# Mutating an antibody against a DUF4286 protein

The target is a DUF4286 family protein from Paludibacter.

Target sequence: MYIYNTTFCLEDSALDDWKSWLDEQYIPMMTADGSFTDVRIFRVLAENAGDSFSISVQFSVEALVNVQRWQKEKEQQMALDITRRFGTKVLYFSTVLEVLV

The binder is an antibody Fv with this starting sequence: VH: QVQLVQSGAEVKKPGASVKVSCKASGYTISKYGTHWVRQAPGQRLEWMGDISKLYNKAGYNQKFKGRVTITRDTSASTAYMELSSLRSEDTAVYYCARGKNNAFDSWGQGTLVTVSS VL: DIVMTQSPLSLPVTPGEPASISCRSRQSLLRSNRNTYFAWYLQKPGQSPQLLIYKVSNRFSGVPDRFSGSGSGTDFTLKISRVEAEDVGVYYCFQDSGAQNTFGGGTKLEIK

Predicted complex (target, then binder):
């Protein structure tokens, strides 16, 4: 069992539009084929958070091949969509976590 | 005192590239976005793009279609804008500006770039 | 891009008289957080632009209180209660509501 974590870094002015995009576009896209499930959303507590927001969006995924397929097939289009909608006000990076307990 | 000082005027031939520098003082350059705005003679202000405080992400006006590259050297407190494949229509004054409150609260003095054959 | 249309293009005024400059965006600038990221700049002859008003109605530091901004949605106005000779130049409206920033076409304020 794995967690696919994506941390979004947002300027304050993009937060509400990003929440709409998250709910209307991102979560539906990620969960469409059933590979990614059980979304959890966290505010990242960091010393530099006052200038921007960092929000972790995490999905359960059973196999690494599902992450690799998504990254190959979908991620570049998502990155273009983020840039088209938010410009430089939103960026992201992703990590894969293995569940140990 | 917040200040932005740009590199000097340049004369270029069509097809060349130009790289304009913008040195910031009085603030930490990586804590704010730096924007580039141009103004052709007698024309309106035109936003070209920015480099964000968010991990140096750069964004561009689609009009320029990959001809613009915006970078920042935090250790030198300097932002750069490079415009390639220059045309005579690119003759303009190029400004850098600091983004704050979703506006440009400090501007460089401008850099005249002349593109002539 | 969000097109910004200013009127008038040229505004001759007598010193001491009020002036009003309009800017209209092609689409609403109101965000879901109720904020509007709209600004006014003045470019005096031979100078870089300078910020006058940000977020519709907030005067930037050092801007005289004869300048005021108002508006919402698609319609915005800059007012100068009493024009002074130092106010001559080109006024630009500006929006930063999404991925692309745009300026209006400018309004040249002149003393007649």

The target site combines an acidic stretch (E11, D12, S13, D16, D17), a helix end and loop (T83 to K89), and the strand residues C9 and L91.

Binder residues are marked VH or VL, and unmarked residues belong to the target. Numbering runs sequentially along each chain. Every structure and binding outcome here is a prediction, with no experimental measurement behind it. Each candidate modifies the running best, initially the starting design.

## VH L to N at position 54; VL S to T at 32, Y to G at 37

VH L54 rests against C9, L10, E11, K89 and L91, VL S32 grazes D16 and D17, and VL Y37 lies against S13. How do these mutations alter recognition?

Predicted recognition worsens. The binder shifts, VH N54 keeps only C9, and VL T32 and VL G37 make faint contact. Losing the tyrosine ring may remove a support, though its effect is not isolated.

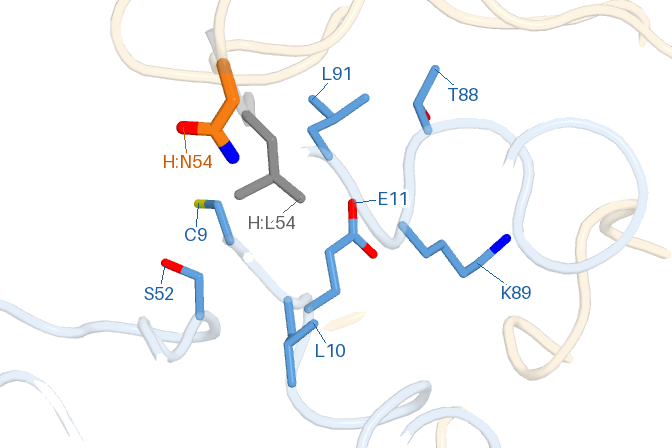
VH L to N at position 54 is shown near C9, E11 and L91, with the old side chain gray, the new one orange and target residues blue. Dashes in these pictures mark polar contacts in a single prediction; the discussion ignores those that don't recur across predictions.

## VH D to S at position 50; VL R to G at 31, Y to L at 37, D to K at 96

VH D50 hydrogen-bonds to T88 and VL Y37 touches S13, while salt bridges join VL R31 to D17 and VL D96 to K89. Would you agree that this candidate binds better?

You should disagree: predicted binding is far worse, with no reliable placement. Both salt bridges probably disappear, and the new lysine may repel K89.

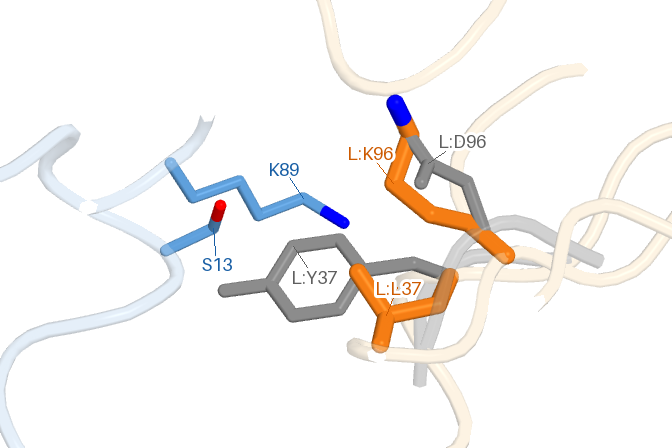
VL D to K at position 96 and Y to L at 37 are overlaid on the earlier pose beside K89 and S13.

## VH Y to F at position 55; VL N to I at 33, G to V at 98

VH Y55 covers C9 and L91. VL N33 and VL G98 use their backbones to hydrogen-bond to D16 and K89, respectively. Could greasier side chains tighten the hold?

No, the modelled hold is much looser, and the pose is uncertain. Valine may crowd a turn where glycine lets the backbone approach K89.

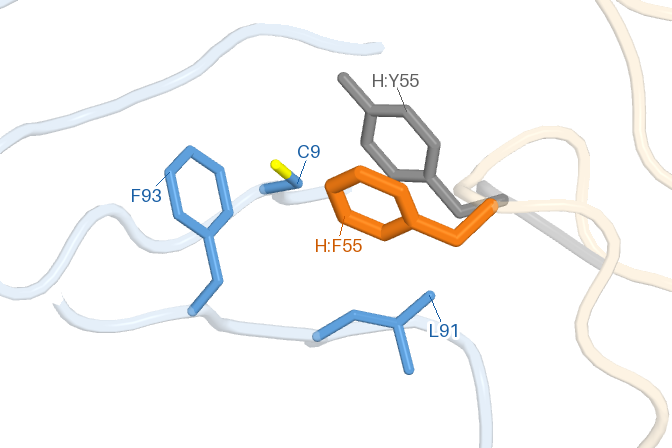
VH Y to F at position 55 appears with C9, L91 and F93.

## VH S to N at position 52, A to Y at 58, N to G at 102; VL R to L at 31

VH S52 hydrogen-bonds to E11 and T88, and VH N102 to S13. VH A58 brushes T88, and VL R31 pairs with D17. What happens to recognition?

It worsens sharply in the prediction, leaving no dependable pose. Leucine cannot keep the salt bridge, and extra bulk near T88 may add strain.

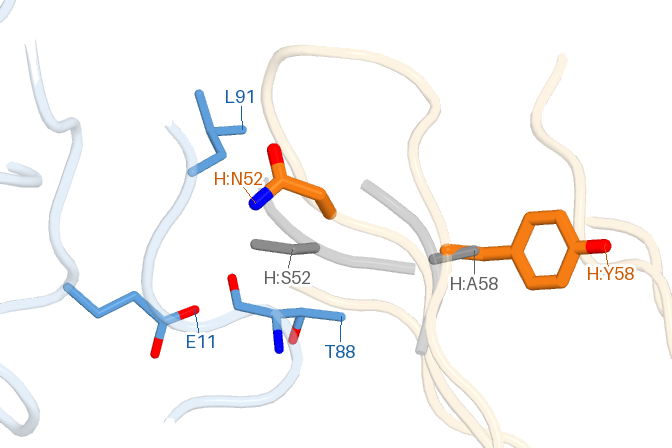
VH S to N at position 52 and A to Y at 58 are overlaid on the earlier pose near E11 and T88.

## VH A to Y at position 58, N to D at 102; VL R to F at 31

The original residues meet T88, S13 and D17, respectively. Is it fair to call this candidate a better binder?

No, it is predicted to bind far worse and cannot be placed with confidence. Removing a positive charge and adding a negative one plausibly suits this acidic stretch poorly.

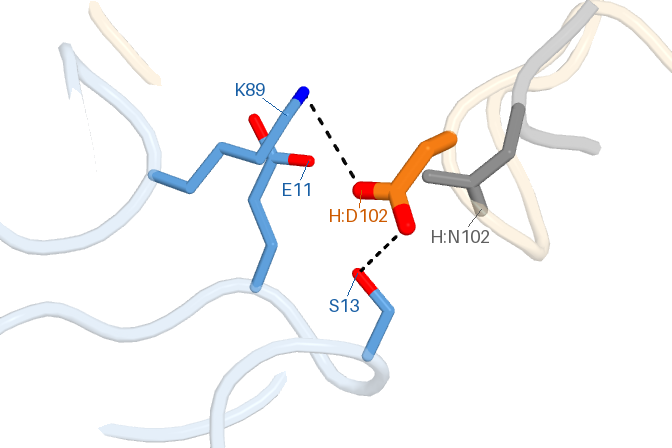
VH N to D at position 102 appears with E11, S13 and K89.

## VH Y to F at position 55; VL Q to I at 100

VH Y55 sits against C9 and L91, while VL Q100 has no lasting target contact. Could this pair tighten the hold?

No, the predicted hold stays similar, so the running best stands. VH F55 adds F93 to its contacts, but VH L54 loses K89, and VH K57 loses G87 and T88. The tyrosine hydroxyl seems dispensable on this nonpolar patch.

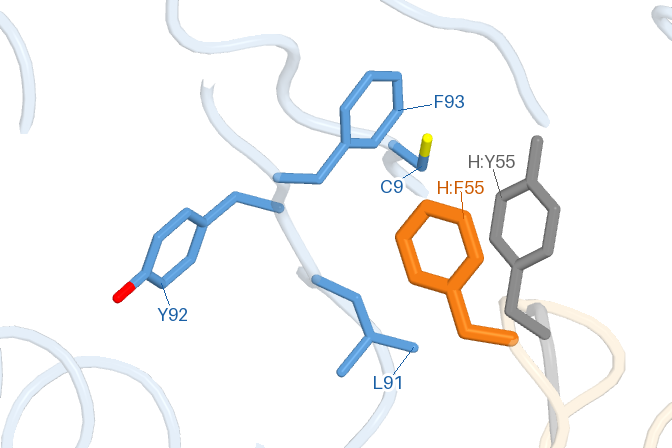
VH Y to F at position 55 is drawn with C9, L91, Y92 and F93.

## VH L to K at position 54, K to A at 57

VH L54 touches C9 through E11, K89 and L91. VH K57 hydrogen-bonds to the G87 and V90 backbones and leans on T88 and L91. How does recognition respond?

Predicted recognition improves, and both mutations enter the running best. VH K54 only skims target N48, A49 and S52, VH A57 keeps L91, and VH S52 lets go of T88. These mostly reduced contacts do not explain the gain.

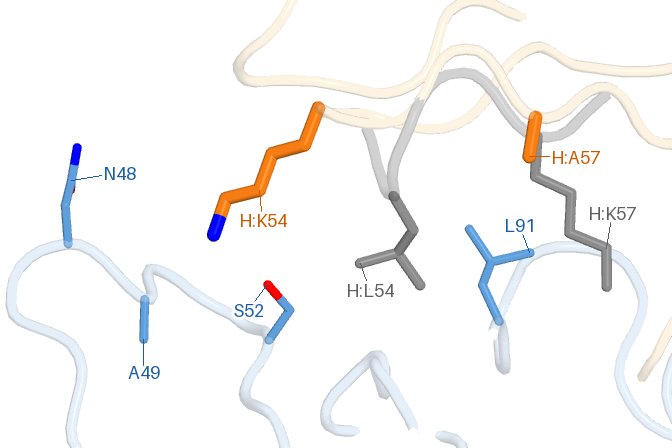
VH L to K at position 54 and K to A at 57 appear near N48, A49 and L91, with the old binder overlaid on the new pose.

## VH A to S at position 57, G to L at 59; VL N to F at 33, A to N at 99

VH A57 contacts L91, VH G59 grazes T88, VL N33 bonds to D16, and VL A99 rests on F86. Would you agree that this candidate beats the running best?

The prediction disagrees: binding is far worse, with no trustworthy pose. Polar replacements for the alanines may suit their nonpolar partners poorly, and the bulkier residues may not fit.

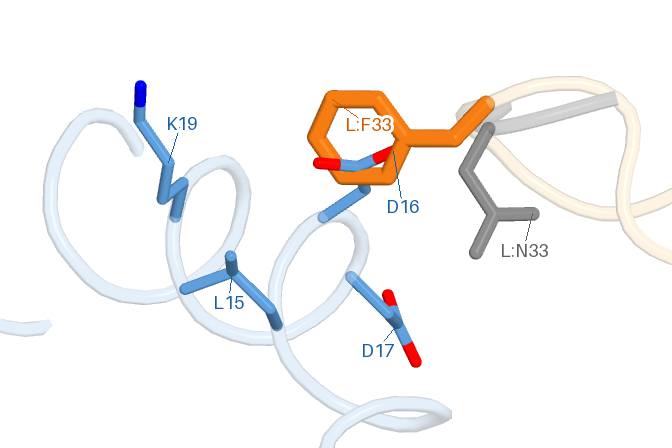
VL N to F at position 33 is overlaid on the earlier pose near D16 and D17.

## VH A to T at position 58, N to S at 102; VL N to L at 101

VH N102 hydrogen-bonds to S13, while VH A58 just reaches T88 and VL N101 just reaches K89. Could these mutations strengthen the grip?

No, the computed grip is looser. VH S102 lacks the hydrogen bond, the other two contacts stay faint, and VH S52 regains T88. The lost bond may contribute, as may leucine beside charged K89, but the cause is unresolved.

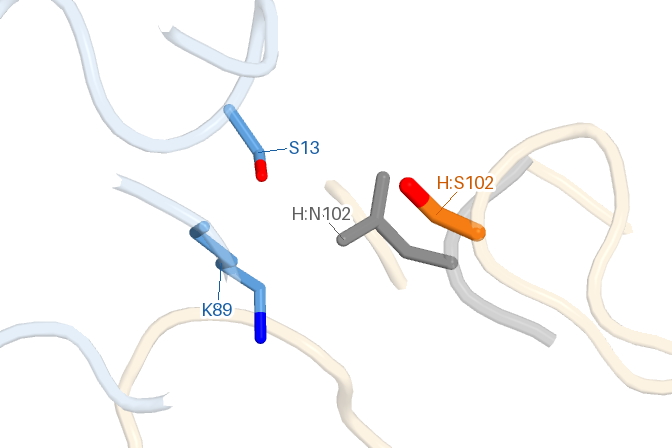
VH N to S at position 102 appears with S13 and K89.

## VH Y to N at position 55; VL Y to W at 37, A to I at 99

VH Y55 lies on C9 and L91, VL Y37 on S13, and VL A99 on F86. How does resizing them affect recognition?

Modelled recognition deteriorates greatly, and no convincing pose emerges. Asparagine probably covers the nonpolar patch poorly, while tryptophan and isoleucine may overfill their spaces.

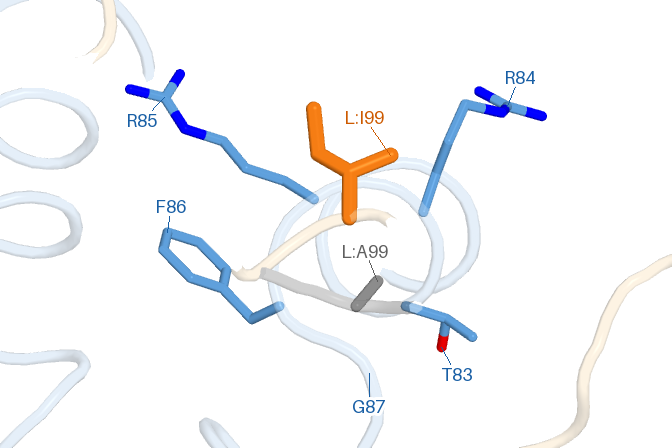
VL A to I at position 99 is overlaid on the earlier pose near R85 and F86.

## VH K to R at position 53, N to Y at 102

In the running best, VH K53 forms a salt bridge with D51 and VH N102 bonds to S13. Would you accept the claim that this candidate binds better?

You should not, as predicted binding is far worse. VH R53 bonds to the L10 backbone, and VH Y102 presses on S13, A14 and K89. The pose shifts, separating VL Y37 from S13 and breaking the VL G98 bond to K89. New contacts with R84 and R85 apparently fail to compensate.

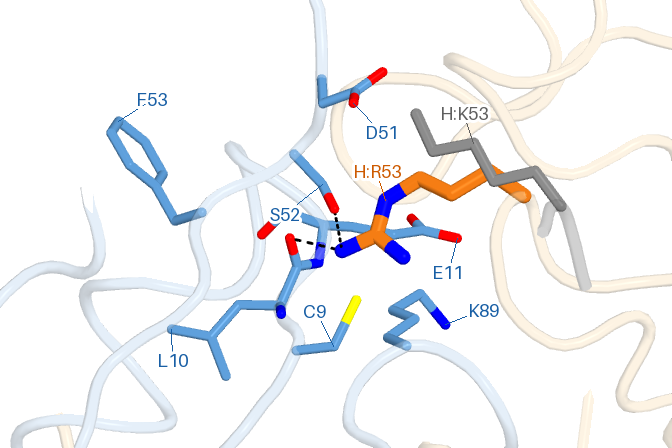
VH K to R at position 53 appears with L10, E11 and D51.

## VH Y to F at position 55, G to H at 99; VL S to V at 97, N to S at 101

VH Y55 covers C9 and L91, and VL N101 brushes K89. Neither VH G99 nor VL S97 steadily touches the target. Could this combination tighten the hold?

Yes, the predicted hold is tighter, and all four mutations carry forward. VH F55 adds F93, VH H99 grazes E11, and VL V97 skims S13 and K89. VL R31 settles against S13 and D16, although VH N102 and VL N33 lose their hydrogen bonds. Phenylalanine brings no gain in the earlier pair, so the other mutations probably contribute.

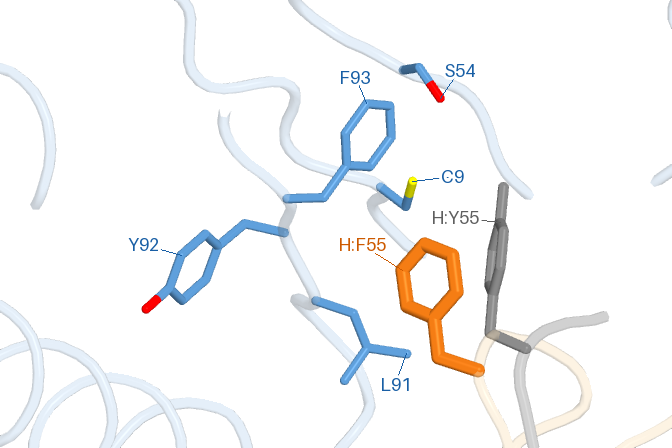
VH Y to F at position 55 is shown beside C9, L91 and F93.

## VH A to T at position 58; VL F to L at 38, V to G at 56

VH A58 lightly touches T88, while VL F38 and VL V56 have no persistent target contact. How does recognition change?

It is predicted to improve, making this the running best. VH T58 still only grazes T88, both VL positions remain out of contact, and VL R31 loses S13. The contacts offer no explanation, though the loops may be supported differently.

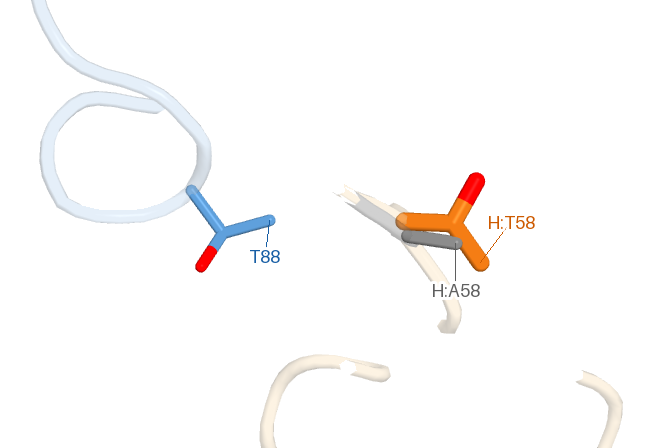
VH A to T at position 58 appears beside T88.

## VH F to I at position 55; VL R to W at 31, A to Q at 99, S to D at 101

VH F55 covers C9 and L91, VL R31 engages D16 and D17, VL A99 meets R85 and F86, and VL S101 brushes K89. Do you agree that this makes a better binder?

The prediction says otherwise: binding is much worse and the pose unresolved. Losing arginine's salt bridge to D17 is again a plausible contributor.

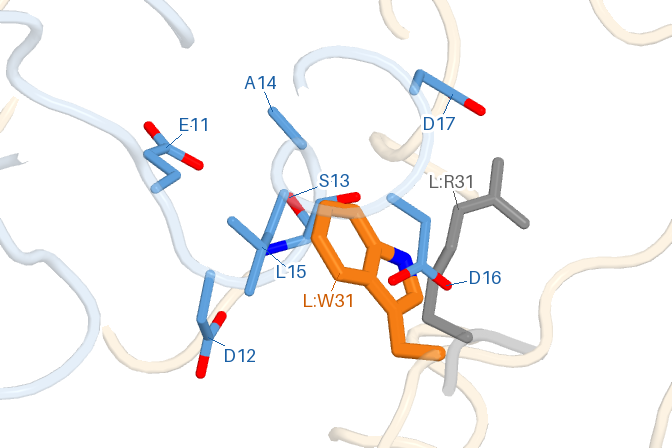
VL R to W at position 31 is overlaid on the earlier pose near S13, D16 and D17.

## VH A to K at position 57; VL Y to R at 37, V to M at 97, S to T at 101

VH A57 touches L91, and VL Y37 now hydrogen-bonds to D12 while lying against D12 and S13. VL V97 grazes D17 and, like VL S101, K89. Could the hold tighten?

No, it is expected to be far looser, with no reliable pose. Although arginine complements the local charge, it may be unable to reproduce the tyrosine's fit.

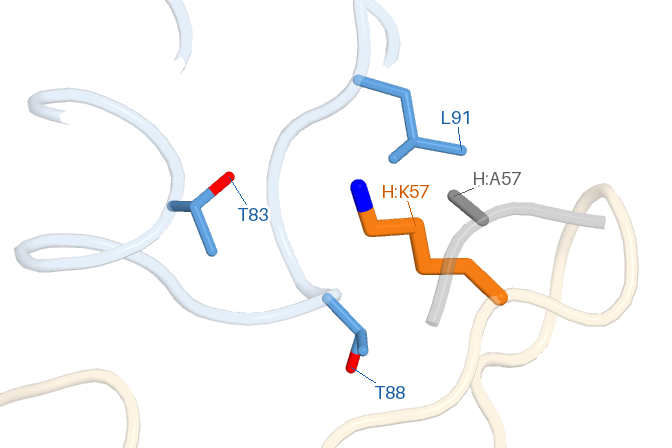
VH A to K at position 57 appears with T83, T88 and L91.

## VH S to V at position 52; VL N to D at 33, G to I at 98

VH S52 rests on T88, VL N33 skims D12, and the VL G98 backbone bonds to K89. What do these mutations do to recognition?

Computed recognition becomes far worse. VH V52 keeps T88, but VL D33 loses contact, VL I98 lacks the K89 bond, and VL Y37 loses its D12 bond. Crowding by isoleucine and repulsion of aspartate are both plausible causes.

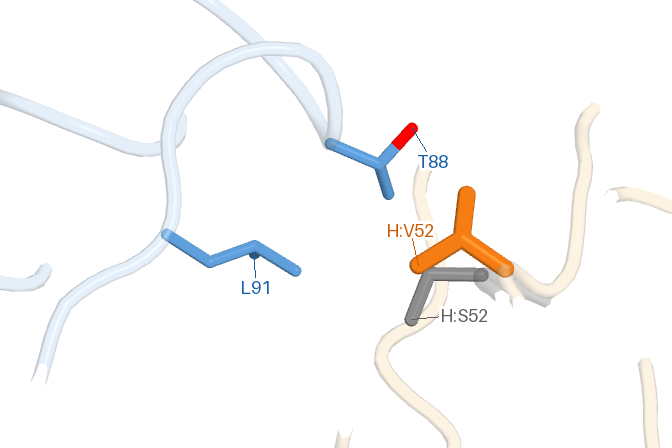
VH S to V at position 52 appears with T88 and L91.

## VL R to P at position 31, S to D at 32

VL R31 lies against D16 and pairs with D17, while VL S32 now hydrogen-bonds to D16 through both backbone and side chain. Would you call this candidate a better binder?

No, predicted binding is far worse. Both replacements make only glancing contact, and VL Y37 loses its D12 bond. The loop probably trades attraction to the acidic helix for repulsion.

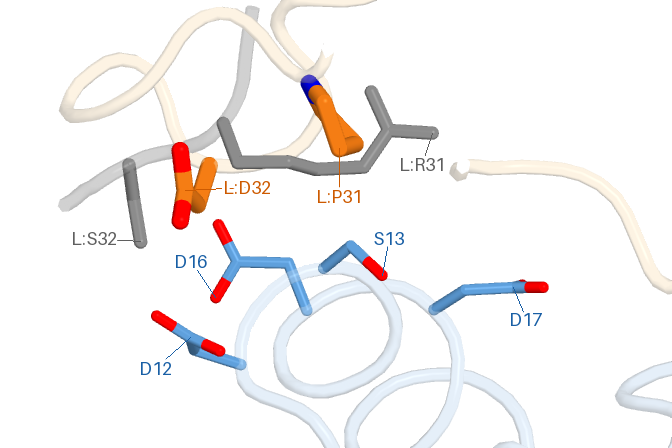
VL R to P at position 31 and S to D at 32 appear with D12, S13, D16 and D17.

## What the target wants from a binder

The overall best design is predicted to bind far better than the start. Its new residues are K54, F55, A57, T58 and H99 in VH, and L38, G56, V97 and S101 in VL.

Final sequence: VH: QVQLVQSGAEVKKPGASVKVSCKASGYTISKYGTHWVRQAPGQRLEWMGDISKKFNATGYNQKFKGRVTITRDTSASTAYMELSSLRSEDTAVYYCARHKNNAFDSWGQGTLVTVSS VL: DIVMTQSPLSLPVTPGEPASISCRSRQSLLRSNRNTYLAWYLQKPGQSPQLLIYKGSNRFSGVPDRFSGSGSGTDFTLKISRVEAEDVGVYYCFQDVGAQSTFGGGTKLEIK

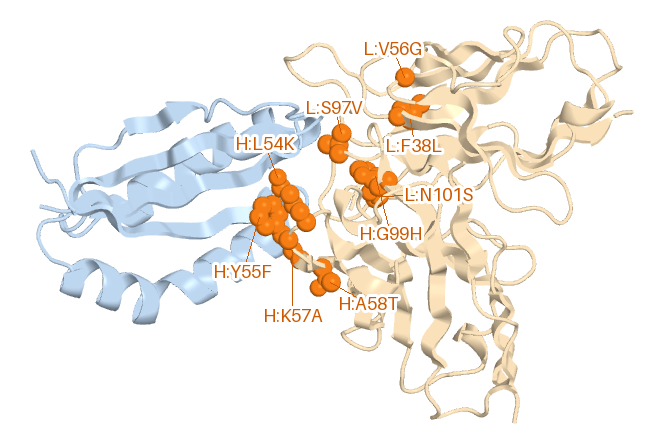
The final complex shows the target in pale blue, the binder in pale orange and the mutated side chains as orange spheres.

Along the acidic helix, the predictions favor positive VL R31 against D17, small polar VL S32 bonding to D16, and the ring and hydroxyl of VL Y37 at D12 and S13. At K89 they favor acidic VL D96 and the unobstructed backbone of VL G98, with compact VL A99 against R85 and F86. Short, polar VH D50 and VH S52 meet T88, while aromatic VH F55 covers C9 and L91, with small VH A57 alongside.

The predictions disfavor candidates that remove the VL salt bridges, replace VL Y37, enlarge VL G98 or VL A99, or add negative charge facing the acidic helix. Because every candidate combines mutations, these preferences for individual positions remain inferences.